Antibody variants against a Rhizobium DUF3572 family protein

The surface this antibody Fv covers on its target, a DUF3572 family protein from Rhizobium, is mostly helical, with short connecting loops. Alanines, prolines and leucines lie among charged side chains and glutamines.

The target sequence is: MKNRDIPPGAEETAVAVLGWLANEPDMLSRFLALSGVQPGQLREAVNDPGFLAGMLEFLMQHEPTLMAFCAATETKPETVVSAHQQYVRPSLDSGEY

The starting antibody is: VH: EVQLVQSGAEVKKPGESLKISCKGSGYNFDDHDIGWVRQMPGKGLEWMGIILPAFSSTRYSPSFQGQVTISADKSITTAYLQWSSLKASDTAMYYCARLTTQGGTIFIDLWGQGTLVTVSS VL: DIVMTQTPLSSPVTLGQPASISCRSSQSLVDNYGNTFLSWLQQRPGQPPRLLIYEASNRASGVPDRFSGSGAGTDFTLKISRVEAEDVGVYYCMQTLLAPYTFGGGTKVEIK

A model of the two together, with the target as the first chain:
């Protein structure tokens, strides 16, 4: 299966997080360390829905980071959780239940 | 050899500008943040801010926001700390520091030798 | 900002005897992945700092095994099992969980 359809709101949230992290070098580097991705590989990595799901989970796993993002972008934490759920939900044609 | 080499000591007057340098060698400069740390005479360590050279993105400690500029030139693997107008209270030792991000953690694994800046009238 | 509190301020130690340095953070330094964002640094007189311990308990390369780190959450300890003359200096804890990164106030270890 190629790319899944990601709802526009979930994709918009992931883009907002990525844009925010790009201006947070300490947090970006921490996330990249968890992902096994070097900073020089970031442009290719953002094309992977799994990488973006991991990025959303990174925020969700550390409340101070999540709150900093939400405050900076006027985003509710529930929006981040919802976006993550859209990225990690099983594909309909996989048959995995 | 993996190292950070800083520019030499500076003696300045208040109001003068200054740009000090930190050259990284022996590693891929783009893969590591560079932080700057102040140590005032007889005092502890203070985090000033950080740059990730791959993206030229910076983050300053609130105490230093607007007081200094952190920058880098990837083509010569060098980070910079600069003041537009020095104050006597800027008299301190300044260190650059390389951050390593391994195993999901962050720590400083390499320090420059320090640059002593003396500002007096 | 995460406040890092070190005790004692000064630790005079007889050569060959142990030293113990405490660091307390104002909030947990452990993330939800179980990673700990606490380092210990040594600054010998007239020298830049150097890394001793990362992730609370891991010795950096070239650091003697008489140095050990322990602790979790908000309370951390650096121990030197037998202090040698070369161990004189100031020891700092540092957190890298949340910017701005912060240091403890330092503990001076000296031979009495």
């Amino acid at each position: 299966m190629k790319n899944r359809d990601i709802p526009p709101g979930a994709e918009e949230t992931a883009v907002a997080v990525l844009g925010w992290l790009a201006n947070e070098p300490d947090m970006l580097s921490r996330f990249l360390a968890l992902s096994g991705v070097q900073p020089g590989q970031l442009r290719e990595a953002v094309n992977d829905p799994g990488f973006l799901a991991g990025m959303l989970e990174f925020l969700m796993q550390h409340e101070p980071t999540l709150m900093a993002f939400c405050a900076a972008t006027e985003t509710k934490p529930e929006t981040v959780v919802s976006a993550h759920q859209q990225y990690v939900r099983p594909s309909l044609d996989s048959g995995e239940y | 050899e993996v190292q950070l080499v800083q520019s030499g000591a500076e003696v300045k007057k208040p109001g003068e500008s200054l740009k000090i340098s930190c050259k990284g060698s022996g590693y891929n400069f783009d893969d590591h943040d560079i932080g700057w740390v102040r140590q005032m005479p007889g005092k502890g360590l203070e985090w000033m801010g950080i740059i990730l050279p791959a993206f030229s993105s910076t983050r300053y400690s609130p105490s230093f926001q607007g007081q200094v500029t952190i920058s880098a030139d990837k083509s010569i693997t060098t980070a910079y700390l600069q003041w537009s107008s020095l104050k006597a209270s800027d008299t301190a030792m300044y260190y650059c520091a390389r951050l390593t991000t391994q195993g999901g953690t962050i720590f400083i694994d390499l320090w420059g030798q320090g640059t002593l800046v003396t500002v007096s009238s | 900002d995460i406040v890092m509190t070190q005790t004692p301020l000064s630790s005079p130690v007889t050569l060959g005897q142990p030293a113990s340095i405490s660091c307390r953070s104002s909030q947990s330094l452990v993330d939800n992945y179980g990673n700990t964002f606490l380092s210990w640094l040594q600054q010998r007189p007239g020298q830049p700092p150097r890394l001793l311990i990362y992730e609370a308990s891991n010795r950096a390369s070239g650091v003697p095994d008489r140095f050990s780190g322990s602790g979790a959450g908000t309370d951390f300890t650096l121990k030197i099992s037998r202090v040698e003359a070369e161990d004189v200096g100031v020891y700092y804890c540092m957190q890298t969980l949340l910017a701005p990164y912060t240091f403890g106030g330092g503990t001076k270890v000296e031979i009495k």

Numbering runs sequentially along each chain and follows no antibody scheme. All structures and effects here are model predictions, untested by experiment.

With heavy-chain D33R and G104Y in place, predicted binding is weaker than for the starting design. Heavy-chain D33 hydrogen bonds to target S29, while G104 grazes target A33 and L34. Both replacements add considerable bulk, but the variant cannot be placed reliably, so crowding is only a guess.

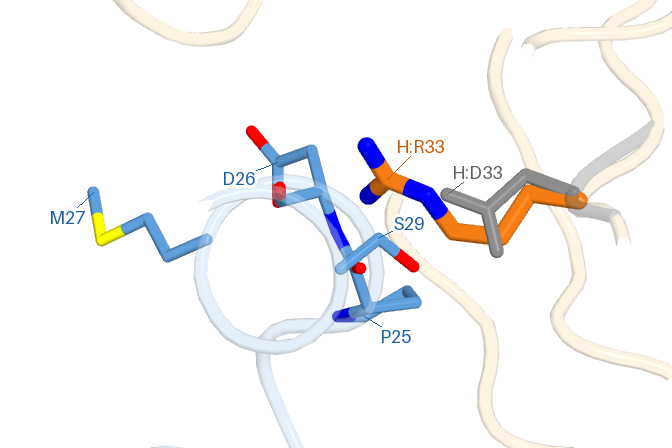
Heavy-chain D33R is overlaid on the earlier pose, with the old side chain gray, the new one orange and target P25, D26, M27 and S29 blue. Only one of the repeated predictions is pictured each time, with dashes for its possible hydrogen bonds; the text follows the consensus of the predictions, so the two can differ.

Should the binder carry heavy-chain D31W and T101W, its affinity is expected to fall. The original aspartate rests against target Q38, and the threonine against target S29 and A33. Two tryptophans may not fit, though no dependable structure shows this.

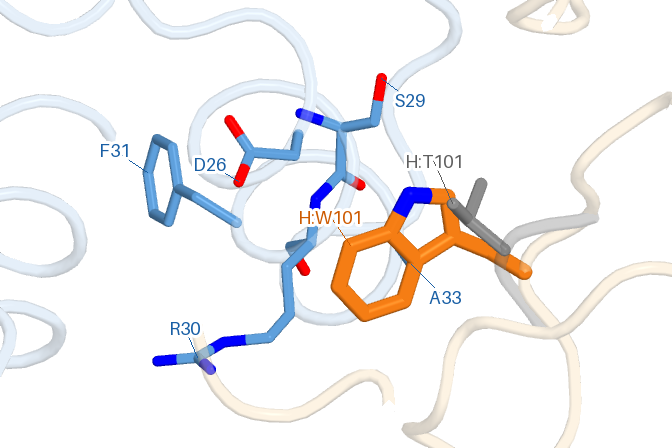
Heavy-chain T101W is overlaid on the earlier pose near target S29, R30 and A33.

As for heavy-chain D31L and L52F with light-chain L98I, predicted binding suffers. Beforehand, heavy-chain D31 and L52 meet target Q38 and P39 respectively, and light-chain L98 has no stable partner. The new arrangement is uncertain, leaving the cause open.

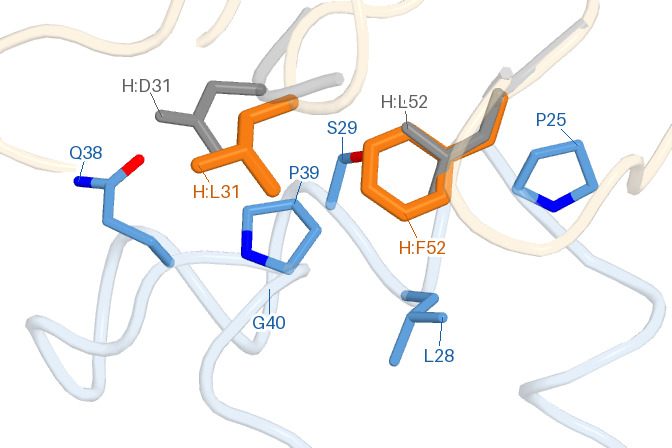
Heavy-chain L52F and D31L are overlaid on the earlier pose near target Q38 and P39.

In silico, heavy-chain A54V with light-chain A99G should raise affinity. Valine packs against target P39, which alanine hardly reaches, while glycine gives up most of the contact with target D26. Heavy-chain S57 also picks up target N23. Better nonpolar coverage of the proline plausibly helps, and both replacements carry forward.

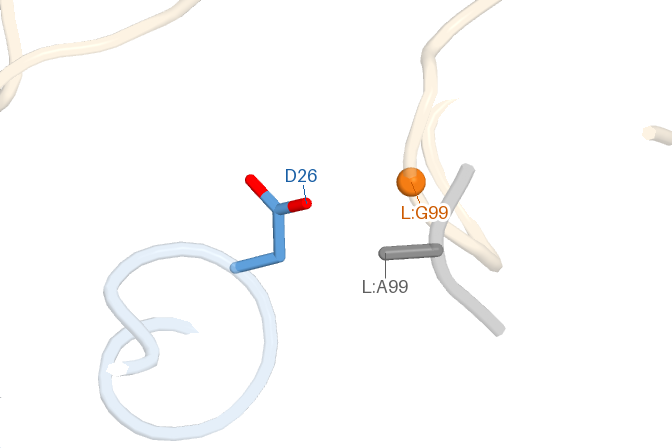
Light-chain A99G is shown beside target D26.

With heavy-chain F55N and R59F, the binder is predicted to hold the target far less firmly than the best design so far. The original phenylalanine lies against target A22, L28 and L42, and the arginine forms a salt bridge with target E24 and touches P25. No reliable pose emerges, but losing both hydrophobic packing and a charge pair is probably costly.

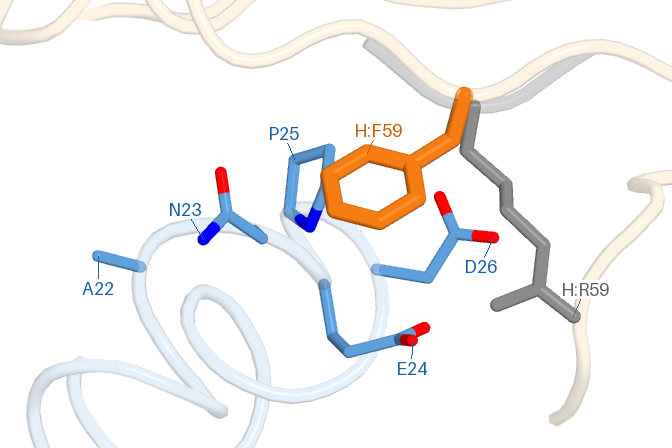
Heavy-chain R59F is overlaid on the earlier pose near target E24 and P25.

The modeled complex suggests that heavy-chain F55L, G104K and I106V together tighten binding. Leucine keeps target A22 and L42 but releases L28, valine keeps target S29 but releases R30, and lysine only brushes target A33 and L34. Heavy-chain S57 shifts its packing from target N23 to P25. These contacts do not readily explain the gain. All three replacements are kept.

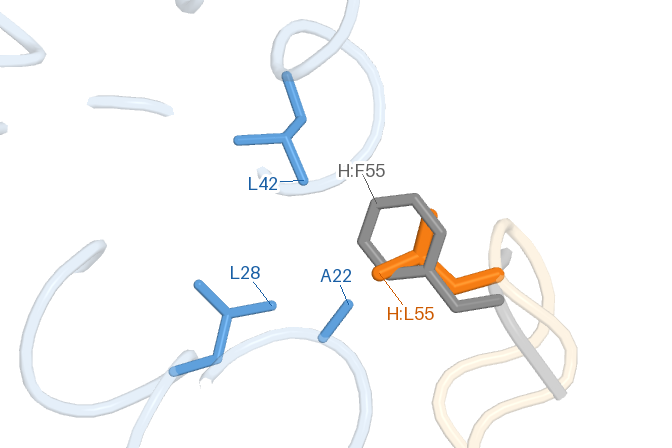
Heavy-chain F55L is shown with target A22, L28 and L42.

With heavy-chain D31Y and T101M and light-chain F37W in place, computed binding is far weaker than for the best design so far. There, heavy-chain D31 touches target Q38 and hydrogen bonds to the target G40 backbone, heavy-chain T101 meets target S29 and A33, and light-chain F37 meets target R30. Enlarging all three may disturb the fit, though the variant's placement is unresolved.

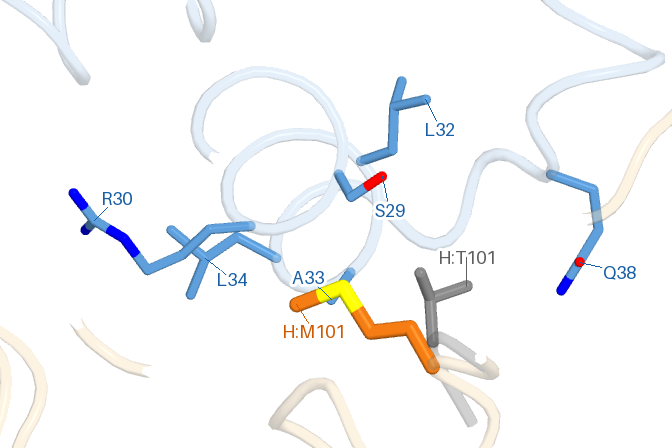
Heavy-chain T101M is overlaid on the earlier pose near target S29, L32 and A33.

Should the binder carry heavy-chain D31E, D33Y and T101M, its predicted affinity falls. Tyrosine packs against target P25 and S29 and hydrogen bonds to their backbone, and methionine extends to target L32 and P39. Glutamate keeps target Q38 but loses the bond to G40. That loss, or the strain of fitting larger side chains, may outweigh the added contacts.

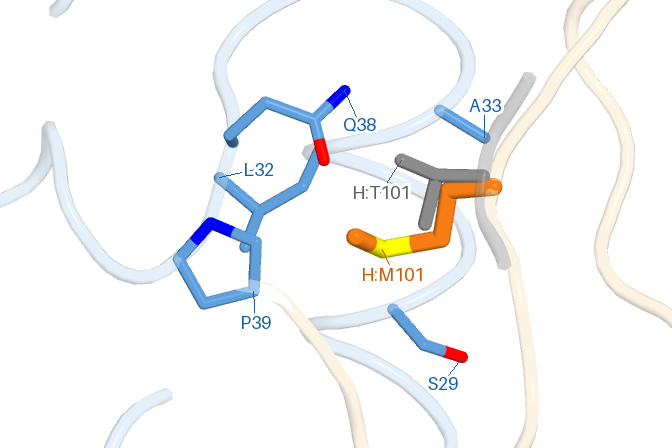
Heavy-chain T101M is shown with target S29, L32, A33 and P39.

In the case of heavy-chain L55V with light-chain Y101R, modeled binding suffers. Arginine gains a salt bridge to target D26, and heavy-chain L52 picks up target L28, but the shorter valine scarcely reaches target A22 and L42. The new charge pair may not repay that lost hydrophobic packing.

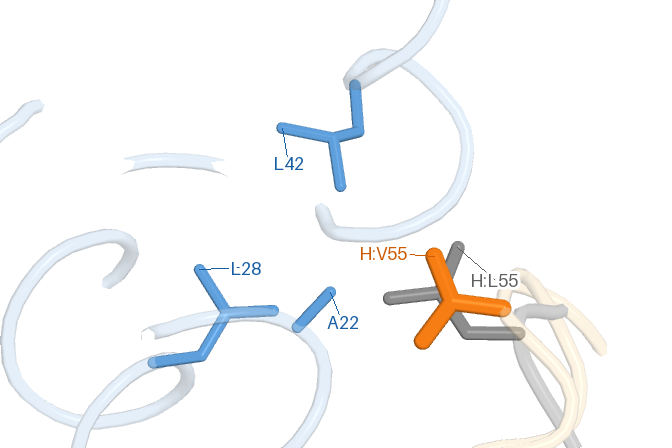
Heavy-chain L55V is shown with target A22, L28 and L42.

In silico, heavy-chain V54A with light-chain Y33R should lower affinity sharply. The replacements remove the valine covering target P39 and the aromatic ring against target L34. Both nonpolar contacts may matter, though the resulting complex is too uncertain to inspect.

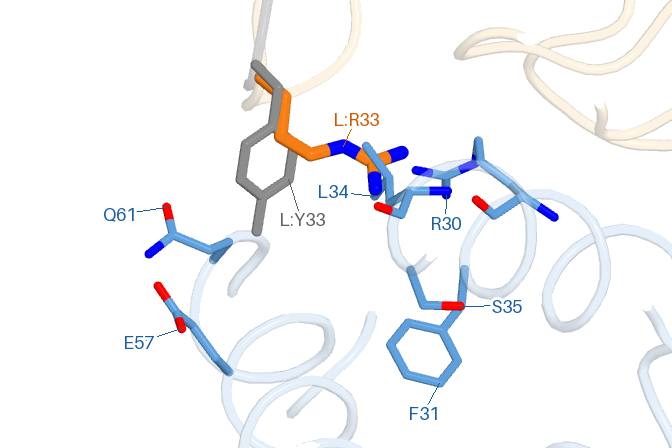
Light-chain Y33R is overlaid on the earlier pose near target L34, E57 and Q61.

With heavy-chain H32Y and D33L, the binder is predicted to hold the target more firmly. Tyrosine, like histidine, only skims target P39. Leucine trades the hydrogen bond to target S29 for packing against P25 and S29, and heavy-chain T101 gains target L32. Burying a carboxylate is expensive, so leucine may suit this spot better. Both replacements join the best design so far.

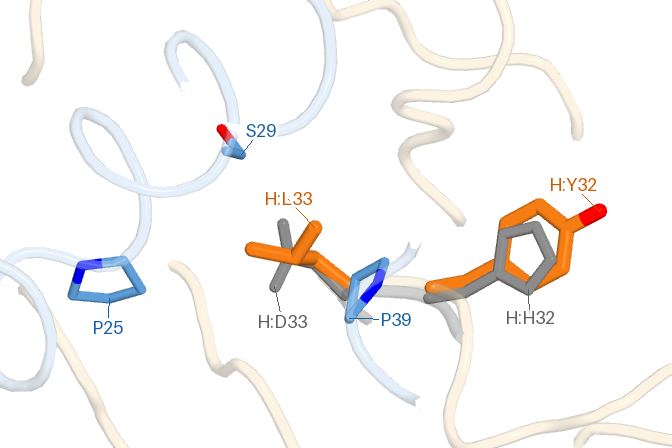
Heavy-chain D33L and H32Y are shown with target P25, S29 and P39.

The modeled complex suggests that heavy-chain V54A and V106I loosen binding greatly. Isoleucine meets target S29 and R30, just as valine now does, whereas alanine largely loses target P39. That points toward heavy-chain position 54, without isolating it.

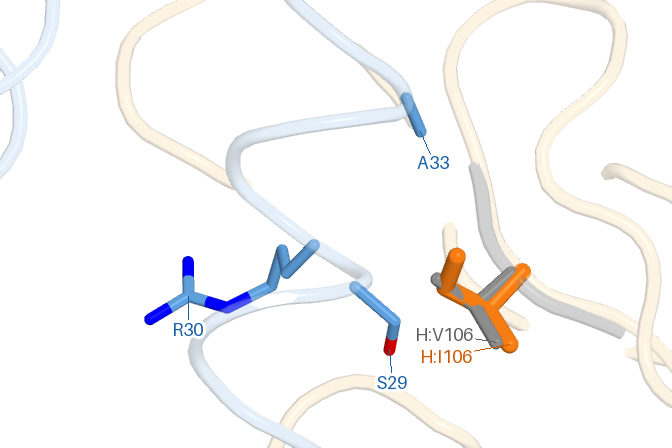
Heavy-chain V106I is shown with target S29, R30 and A33.

With heavy-chain I50M and S57Y and light-chain Y101H in place, predicted binding is much weaker. Heavy-chain I50 and S57 both touch target P25, the serine also hydrogen bonds to the target A22 backbone, and light-chain Y101 meets target D26. The variant has no trustworthy pose, but tyrosine seems unlikely to reproduce serine's close approach.

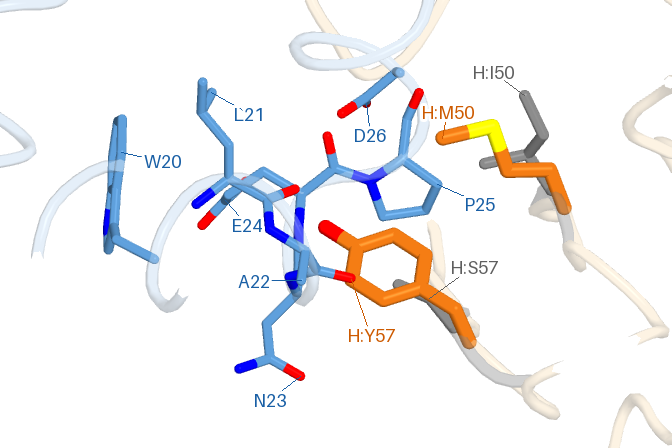
Heavy-chain S57Y and I50M are overlaid on the earlier pose near target A22 and P25.

Should the binder carry light-chain F37Y and Y101N, its affinity is expected to hold steady. The new tyrosine preserves packing against target R30, while asparagine nearly loses target D26 and heavy-chain T101 releases target L32. Those last two contacts appear dispensable here. Neither replacement is kept.

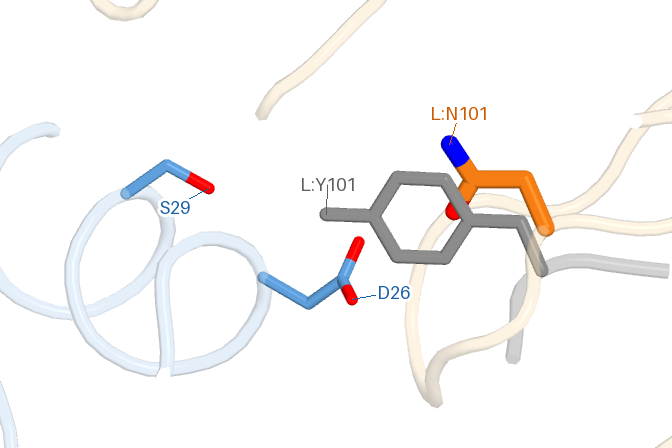
Light-chain Y101N is shown with target D26 and S29.

As for heavy-chain L52V and T101Y, computed binding suffers badly. Heavy-chain position 52 switches from target P39 to P25 and L28, while the tyrosine keeps target A33 and exchanges S29 and L32 for P39. Heavy-chain D31, L33 and L55 lose target G40, S29 and L42 respectively, suggesting that the disturbance spreads across the interface.

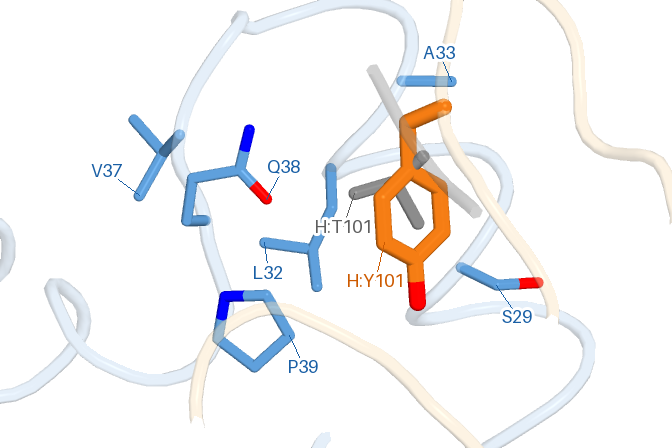
Heavy-chain T101Y is shown with target S29, L32, A33 and P39.

In silico, heavy-chain G103S and K104G should not alter affinity. Both positions only graze target A33 beforehand; afterward glycine still does and serine has no lasting contact. The lysine therefore seems to contribute little, and the best design so far stands.

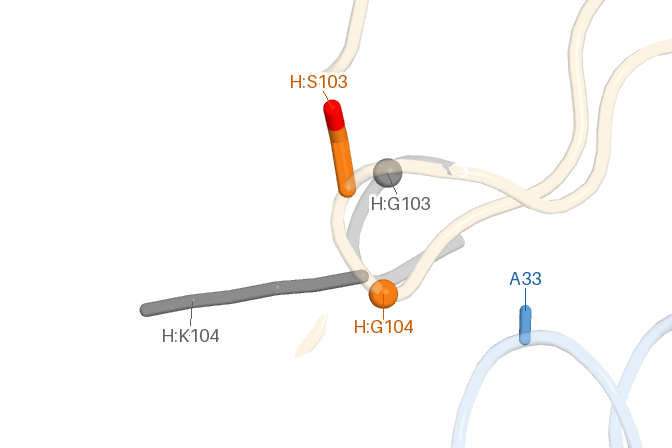
Heavy-chain K104G and G103S are shown beside target A33.

With heavy-chain D30W and I50Y, the binder is predicted to hold the target far less firmly. Tryptophan preserves the backbone-to-backbone hydrogen bond with target G40, and tyrosine keeps target P25 while adding packing and hydrogen bonds to D26. However, heavy-chain L33 and S57 lose target P25, and heavy-chain T101 loses target L32. The tyrosine may be wedging its neighbors away.

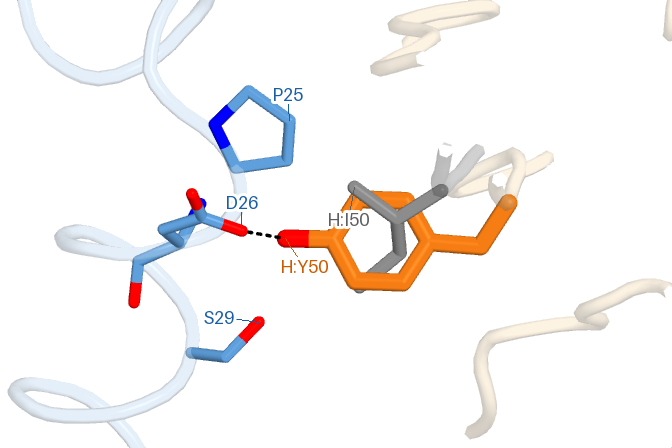
Heavy-chain I50Y is shown with target P25, D26 and S29.

The best design overall carries heavy-chain H32Y, D33L, A54V, F55L, G104K and I106V with light-chain A99G, and is predicted to bind far better than the start. Its sequence is: VH: EVQLVQSGAEVKKPGESLKISCKGSGYNFDDYLIGWVRQMPGKGLEWMGIILPVLSSTRYSPSFQGQVTISADKSITTAYLQWSSLKASDTAMYYCARLTTQGKTVFIDLWGQGTLVTVSS VL: DIVMTQTPLSSPVTLGQPASISCRSSQSLVDNYGNTFLSWLQQRPGQPPRLLIYEASNRASGVPDRFSGSGAGTDFTLKISRVEAEDVGVYYCMQTLLGPYTFGGGTKVEIK

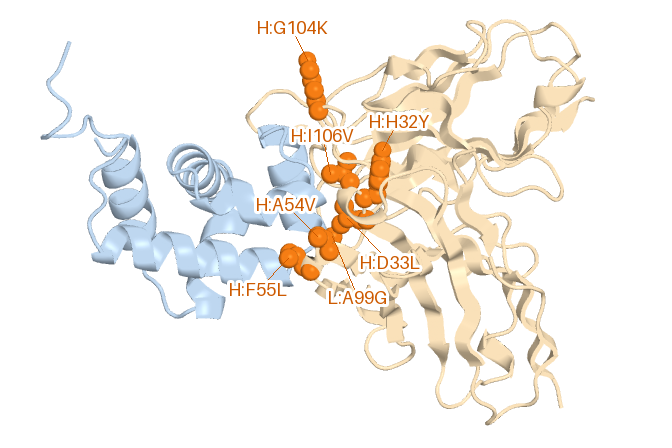
The final complex is shown with the target pale blue, the binder pale orange and side chains that differ from the start as orange spheres.

Because the replacements come in groups, preferences at single positions remain inferences. The predictions favor medium-sized aliphatic side chains on the heavy chain: L33 and I50 around target P25, L52 and V54 on target P39, L55 against target A22 and L42, and V106 along target S29 and R30. They also favor keeping heavy-chain T101 compact and retaining the polar links from heavy-chain D31, S57 and R59 to the target's G40 backbone, A22 backbone and E24 side chain. On the light chain, the favored designs keep aromatic rings at positions 33 and 37, against target L34 and R30.

Heavy-chain positions 103 and 104 and light-chain position 101 appear to allow some variation. The predictions argue against shrinking heavy-chain V54 or L55 and against adding bulk at heavy-chain positions 31, 50, 57 and 101. An extra hydrogen bond or salt bridge does not appear to pay when it comes with the loss of existing packing.